Biochemist: What surface of the target does this binder cover? The target is a DUF86 domain-containing protein from the Bacteroidota/Chlorobiota group, and the design is a 68-residue minibinder.

Target: MSKRSDKLLLEDILEAIESILEYTNDITVEEFFTNKKTKDAVVRNFEIIGEAANKLSRELKENNRQVDWQGIIGFRNVIVHDYFGVDYEVVWNIKNNHLPKLKEEIGRLINKY

Starting binder: MTPEEKIELNERIIAEKMPEHAELLRQRAAARGRGDTASQDRANDKLYEVYPRLGDAGRDLREARRQQ

Modelled complex:
């Protein structure tokens, strides 16, 4: 992947983050747990984030170690699991405790590249 | 590493992490029952770290079994 491809991947990540935040805006965790369409959309966007982050160049990731690239790439493994299915409480926790900072960092990187 | 050695390794990882997973779920449920959101968040953060270990071990175990 070229460095120009990195910028497109960062834009895909940002779009997926914004979709998750939009879909979960103004709902409670209880409303999230009971809405299958919303849960499926959120999980799909987390998978997009992980896949796009995996495709980012090693150089970009090494130059920006302030971002937890390993954790982001691993979103698929956190969300889809052979033994347990999806733990939506953990998904909600990731949305609240990890996505806002990631959004800020991805936005900064898009402006840099 | 031989397929047998990979099977033994990943079975051990799963055996170690499954009780930790079960305890975290118990702690989260208890915290939820008493309204302790801080303890719920701590359990969820630890589960965030546990699930990748179990996922990786499960995949590696299946792959090693196919090599036998």
């Amino acid at each position: 992947m070229s460095k120009r491809s990195d910028k497109l991947l960062l834009e895909d990540i940002l779009e997926a983050i914004e979709s998750i935040l939009e879909y979960t805006n103004d709902i409670t965790v209880e409303e999230f747990f009971t809405n299958k369409k919303t849960k499926d959309a959120v999980v799909r966007n987390f998978e997009i984030i992980g896949e796009a982050a995996n495709k980012l160049s090693r150089e970009l990731k090494e130059n920006n170690r302030q971002v937890d690239w390993q954790g982001i790439i691993g979103f698929r493994n956190v969300i889809v699991h052979d033994y347990f299915g999806v733990d939506y409480e953990v998904v909600w926790n990731i949305k609240n405790n990890h996505l806002p900072k990631l959004k800020e960092e991805i936005g900064r990187l898009i402006n840099k590249y | 590493m031989t397929p047998e050695e990979k099977i033994e390794l990943n079975e051990r990882i799963i055996a170690e992490k499954m009780p930790e997973h079960a305890e975290l779920l118990r702690q989260r449920a208890a915290a939820r029952g008493r309204g302790d959101t801080a303890s719920q968040d701590r359990a969820n953060d630890k589960l965030y770290e546990v699930y990748p270990r179990l996922g990786d071990a499960g995949r590696d175990l299946r792959e090693a079994r196919r090599q036998q």

Structural biologist: It covers two helical stretches and the loop between them, within target residues 70 to 98. The helices offer hydrophobic F75, V78, V90 and I94 beside polar N77 and acidic E89, while the loop presents H81, Y83, F84 and acidic D82 and D87. The binder meets them with its first two helices. All structures and binding effects here are computed, not measured.

Biochemist: Call the best design so far the incumbent. What happens with R to N at position 28 and Y to R at position 51?

Structural biologist: Predicted affinity decreases. R28, on the binder's first helix, forms salt bridges with target D87 and E89. Y51, on the second, lies against target H81 and F84 and hydrogen-bonds to D87. The variant has no reliable pose, so its contacts are unknown.

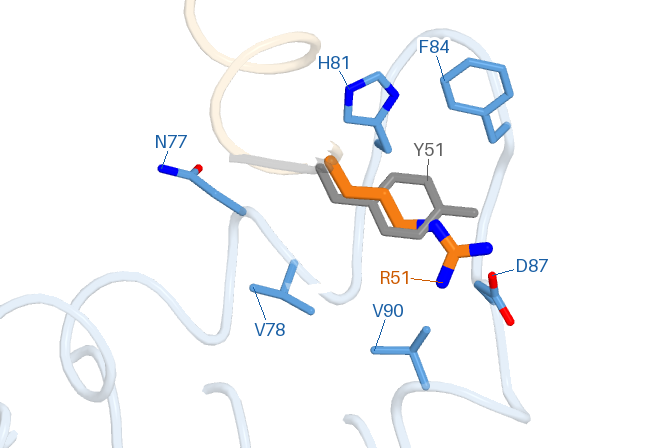
Y to R at position 51, overlaid on the incumbent's pose near target H81, F84 and D87, with the old side chain gray, the new orange and target residues blue. These views use one predicted model apiece and draw its polar contacts as dashes; the description keeps to bonds found in a majority of the models.

Biochemist: And Y to R at position 51 with R to H at position 62?

Structural biologist: Again predicted affinity decreases, and the binder's placement is uncertain. Besides the tyrosine ring, this removes the arginine that pairs with target D82. The edit shared with the previous variant is a plausible cause, though not isolated.

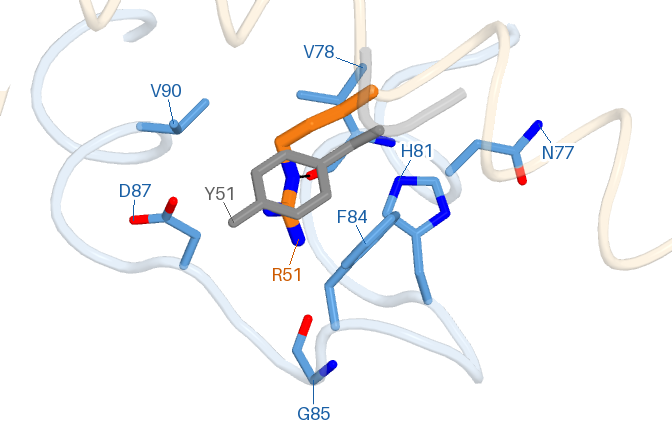
Y to R at position 51, with target H81, F84 and D87.

Biochemist: What about Y to F at position 48 and D to Y at position 56?

Structural biologist: Predicted affinity increases, making this the incumbent. Binder F48 keeps the tyrosine's contacts with target F75, V78 and I94 and adds G71 and V90; this greasy patch may prefer a ring without a hydroxyl. Binder Y56 hydrogen-bonds to target N77, as the aspartate does, and also rests against it. Either edit could be responsible.

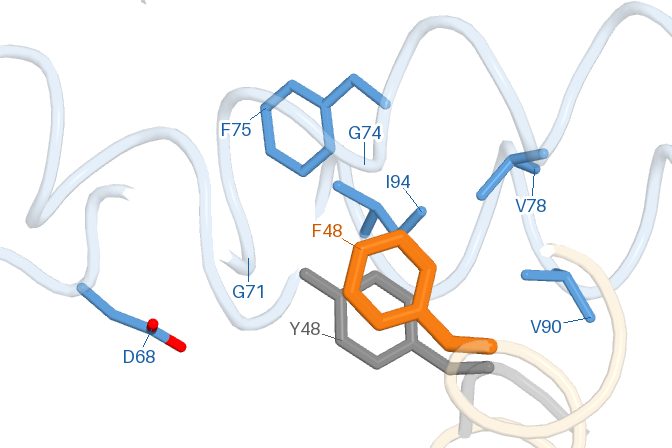
Y to F at position 48, with target G71, F75, V78, V90 and I94.

Biochemist: With those in place, N to Y at position 44?

Structural biologist: Predicted affinity decreases sharply. Binder N44, on the second helix, nestles against target E89, V90 and N93. A ring may be too bulky there, but no trustworthy pose shows it.

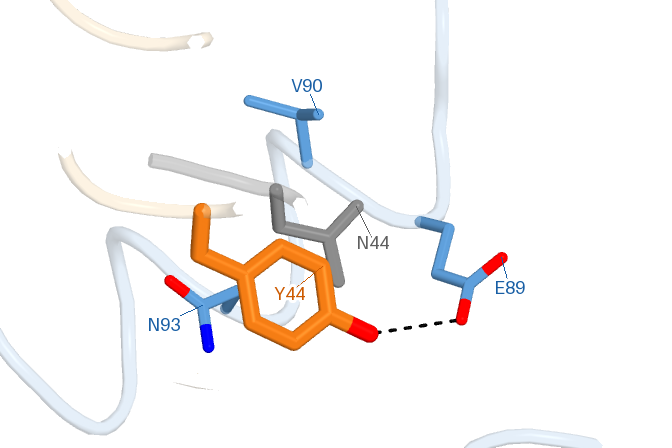
N to Y at position 44, with target E89, V90 and N93.

Biochemist: How about R to Q at position 28 with L to P at position 47?

Structural biologist: There is a large decrease in predicted affinity, and no dependable pose. Glutamine lacks the charge that pairs with target D87 and E89. Proline replaces a leucine touching target V90 and may also distort the binder's second helix.

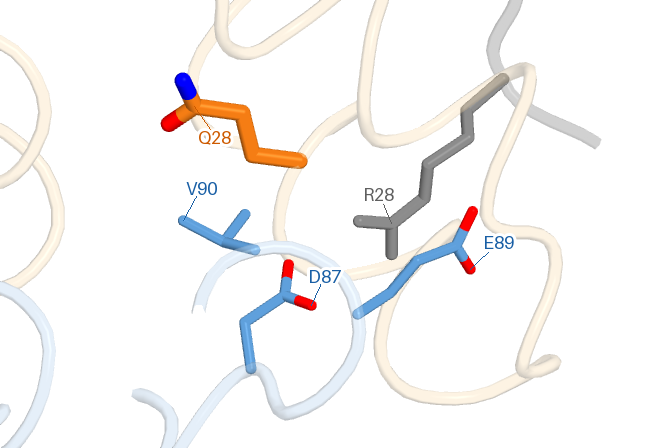
R to Q at position 28, overlaid on the incumbent's pose near target D87, E89 and V90.

Biochemist: R to N at position 28, this time with L to T at position 54?

Structural biologist: Predicted affinity decreases steeply. The arginine's charge goes again, and the leucine against target F84 becomes smaller and more polar. Both could matter, but the complex is too uncertain to say.

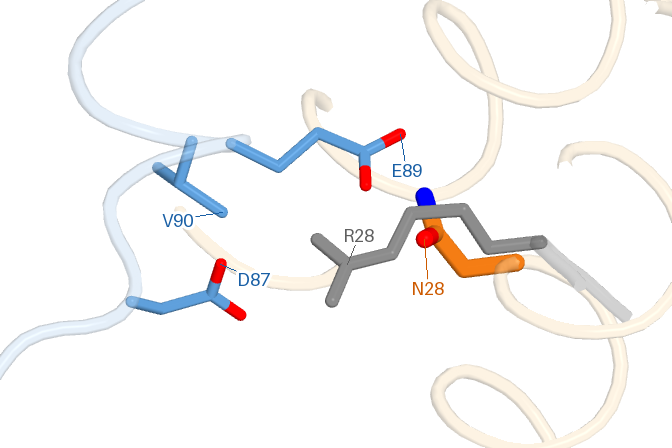
R to N at position 28, overlaid on the incumbent's pose near target D87, E89 and V90.

Biochemist: What do Y to F at position 51 and L to F at position 54 give?

Structural biologist: A large decrease in predicted affinity, with the binding mode unresolved. Phenylalanine at 51 lacks the hydroxyl for hydrogen bonding to target D87, and a ring at 54 might crowd target F84. I cannot separate those possibilities.

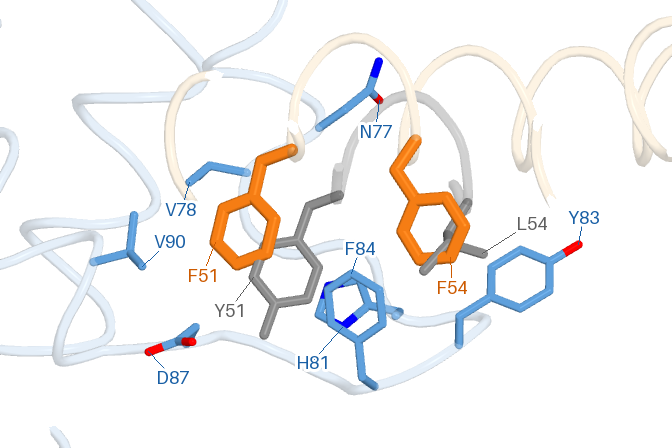
Y to F at position 51 and L to F at position 54, with target H81, Y83, F84 and D87.

Biochemist: And N to V at position 44?

Structural biologist: Predicted affinity decreases greatly, and the binder cannot be reliably placed. Valine is small, so bulk alone cannot explain both this and the tyrosine result. The site beside target E89 and N93 probably suits a compact, polar amide.

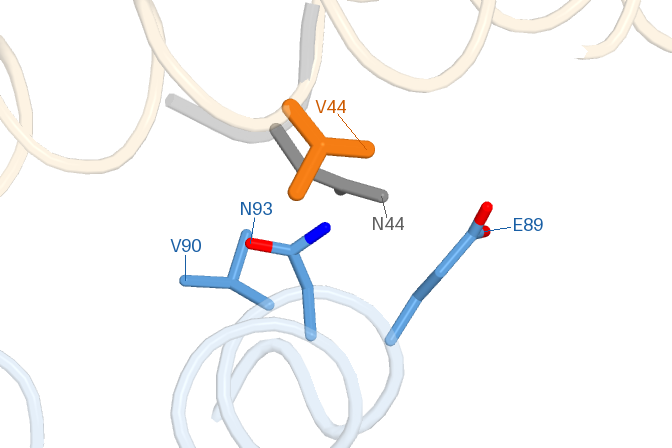
N to V at position 44, with target E89, V90 and N93.

Biochemist: How does the variant with D to E at position 41 and F to M at position 48 fare?

Structural biologist: Its predicted affinity decreases. Either acid at 41 only grazes target N93 and N97. Methionine keeps target I94 and reaches H98, but gives up the ring's contacts with G71, F75, V78 and V90, which seems the likelier cause.

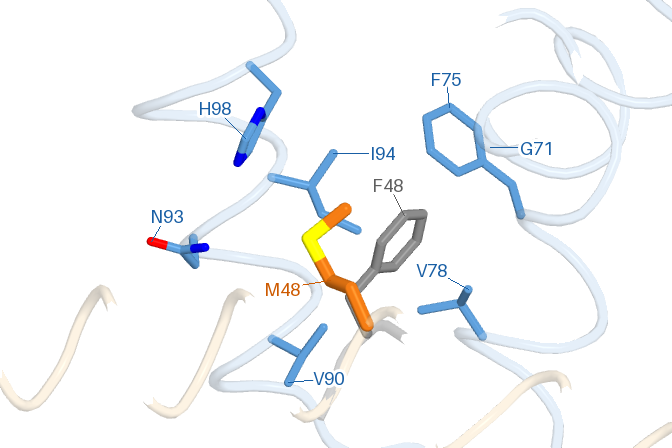
F to M at position 48, with target F75, V78, V90, I94 and H98.

Biochemist: What about P to N at position 52?

Structural biologist: Predicted affinity increases greatly, and this variant becomes the incumbent. The proline hardly reaches target N77, whereas asparagine hydrogen-bonds to it, including through backbone, and sits against target G74. Binder M18 also gains contact with target Y83. Removing proline may additionally steady the second helix, so the benefit need not come entirely from the amide.

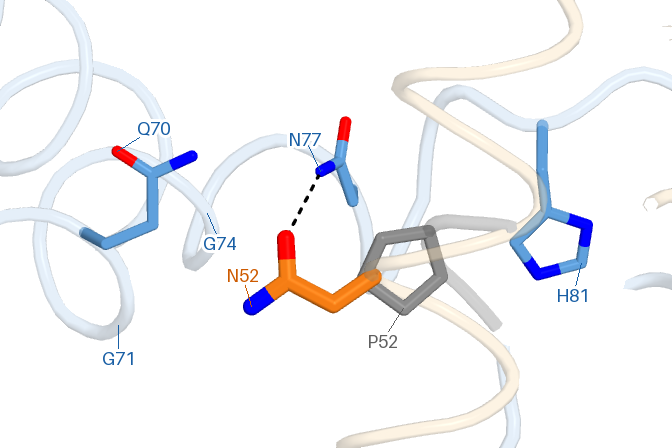
P to N at position 52, with target G74 and N77.

Biochemist: From there, R to K at position 28 and Y to T at position 56?

Structural biologist: Predicted affinity decreases sharply. Lysine keeps the salt bridges to target D87 and E89 but loses arginine's packing against E89. Binder Y56 hydrogen-bonds to the backbone of target Q70 in this incumbent, while threonine merely brushes N77. Keeping the charge is not enough to protect this pair of edits.

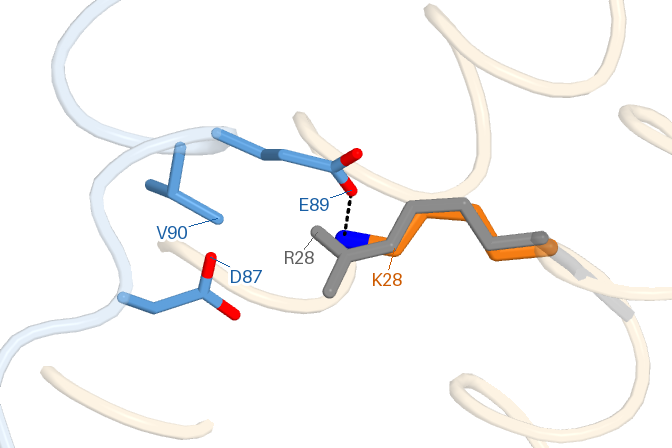
R to K at position 28, with target D87, E89 and V90.

Biochemist: And Q to E at position 27 with Q to K at position 40?

Structural biologist: Predicted affinity is essentially unchanged, so the incumbent stays. Neither residue at 27 makes lasting contact with the target, and lysine at 40, like glutamine, only skims target E89. An opposite charge at the fringe apparently adds little.

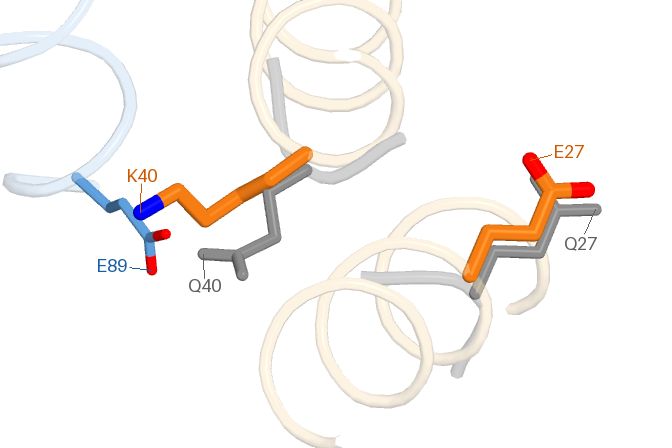
Q to E at position 27 and Q to K at position 40, with target E89.

Biochemist: What follows from L to H at position 25 and N to R at position 44?

Structural biologist: Predicted affinity decreases heavily, leaving no credible pose. Binder L25 has only marginal contact with target D87, whereas N44 lies against E89, V90 and N93. Given the earlier single edits, I suspect position 44, though the histidine may contribute.

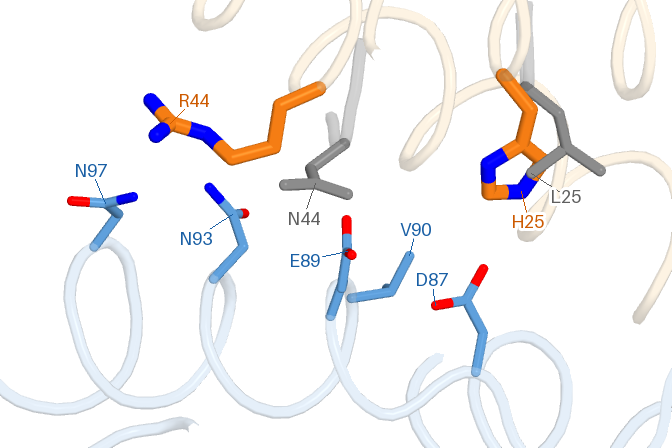
L to H at position 25 and N to R at position 44, with target D87, E89, V90 and N93.

Biochemist: R to Q at position 28 with L to I at position 47?

Structural biologist: The decrease in predicted affinity is large, and the new contacts cannot be read. This time no proline is involved, which points toward losing arginine's grip on target D87 and E89. Still, beta-branched isoleucine might fit poorly against target V90.

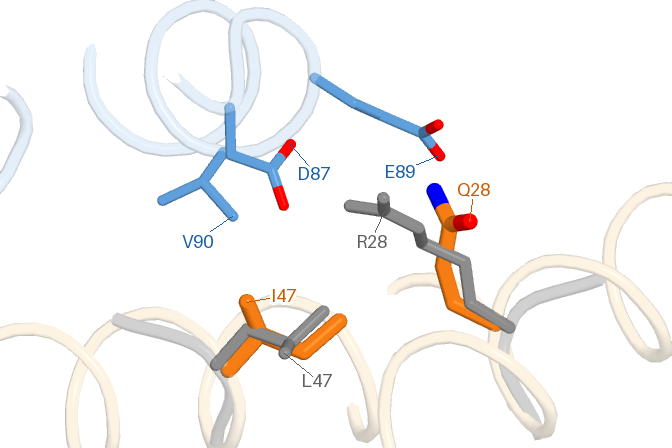
R to Q at position 28 and L to I at position 47, overlaid on the incumbent's pose near target D87, E89 and V90.

Biochemist: How about H to N at position 21 and R to Y at position 59?

Structural biologist: Predicted affinity decreases. Binder H21, on the first helix, leans on target F84, which asparagine scarcely reaches. Binder R59 touches target R76 and hydrogen-bonds to N77, while tyrosine holds neither. The lost contacts seem to outweigh any relief from removing a positive charge beside R76.

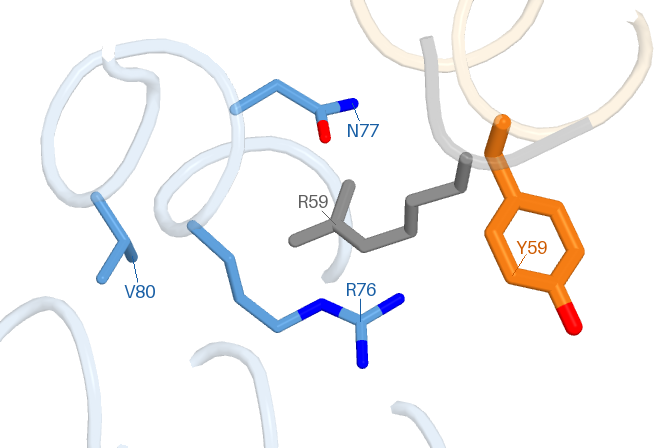
R to Y at position 59, with target R76, N77 and V80.

Biochemist: And Y to W at position 51?

Structural biologist: Predicted affinity decreases greatly. Tryptophan picks up target V78 and V86 and hydrogen-bonds to H81, and binder Y56 gains a bond to the backbone of target G74. But the tyrosine's hydrogen bond to D87 disappears, along with its packing against F84 and V90. Those particular interactions appear to be worth more than their replacements.

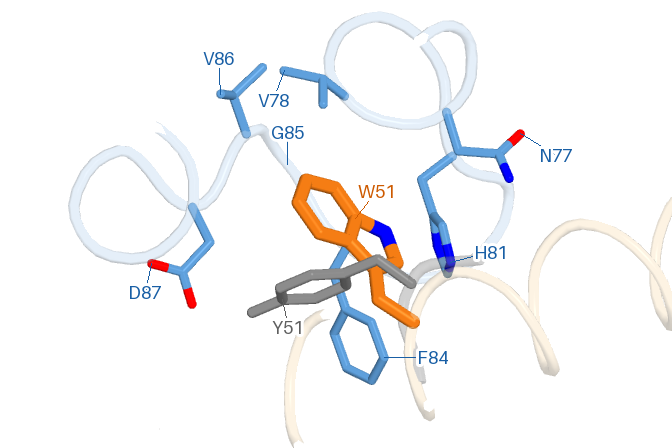
Y to W at position 51, with target V78, H81, F84, V86 and D87.

Biochemist: What about S to A at position 39 and G to Y at position 55?

Structural biologist: Predicted affinity increases, and both edits are kept. Position 39 has no persistent target contact either way. Glycine at 55 makes only glancing contact with target N77, V80 and H81, while tyrosine lies against them, probably filling unused space. Nearby, binder N52 now packs against N77, Y56 regains its hydrogen bond there, and R59 no longer sits close to the like charge of target R76.

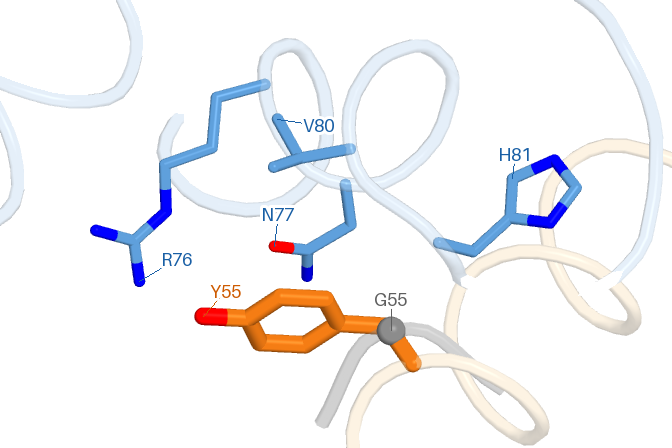
G to Y at position 55, with target R76, N77, V80 and H81.

Biochemist: Which design is best overall?

Structural biologist: That variant, with a confidently modelled interface and predicted affinity far above the start. It carries A39, F48, N52, Y55 and Y56.

Final binder: MTPEEKIELNERIIAEKMPEHAELLRQRAAARGRGDTAAQDRANDKLFEVYNRLYYAGRDLREARRQQ

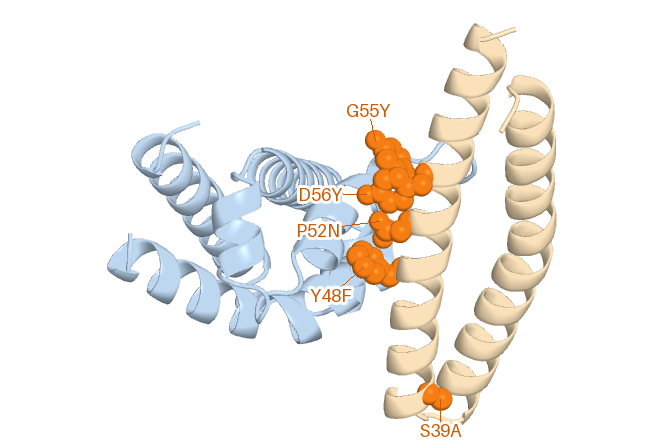
The whole final complex, with the target pale blue, the binder pale orange and side chains differing from the start as orange spheres.

Biochemist: So what does this target want from a binder?

Structural biologist: The predictions favor phenylalanine at 48 on the target's hydrophobic patch, tyrosine at 51 spanning target F84 and D87, and asparagine at 44 beside target E89 and N93. Around target N77, they favor asparagine at 52 with tyrosines at 55 and 56. They also support keeping arginine at 28 against the acidic pair, leucines at 47 and 54, and histidine at 21 on target F84.

They disfavor proline at 52, tryptophan at 51, and bulky or hydrophobic replacements at 44, each shown by single edits. Replacing R28 or removing the ring at 48 also looks unwise, though that rests on paired edits, as does the advice for every position except 44, 51 and 52.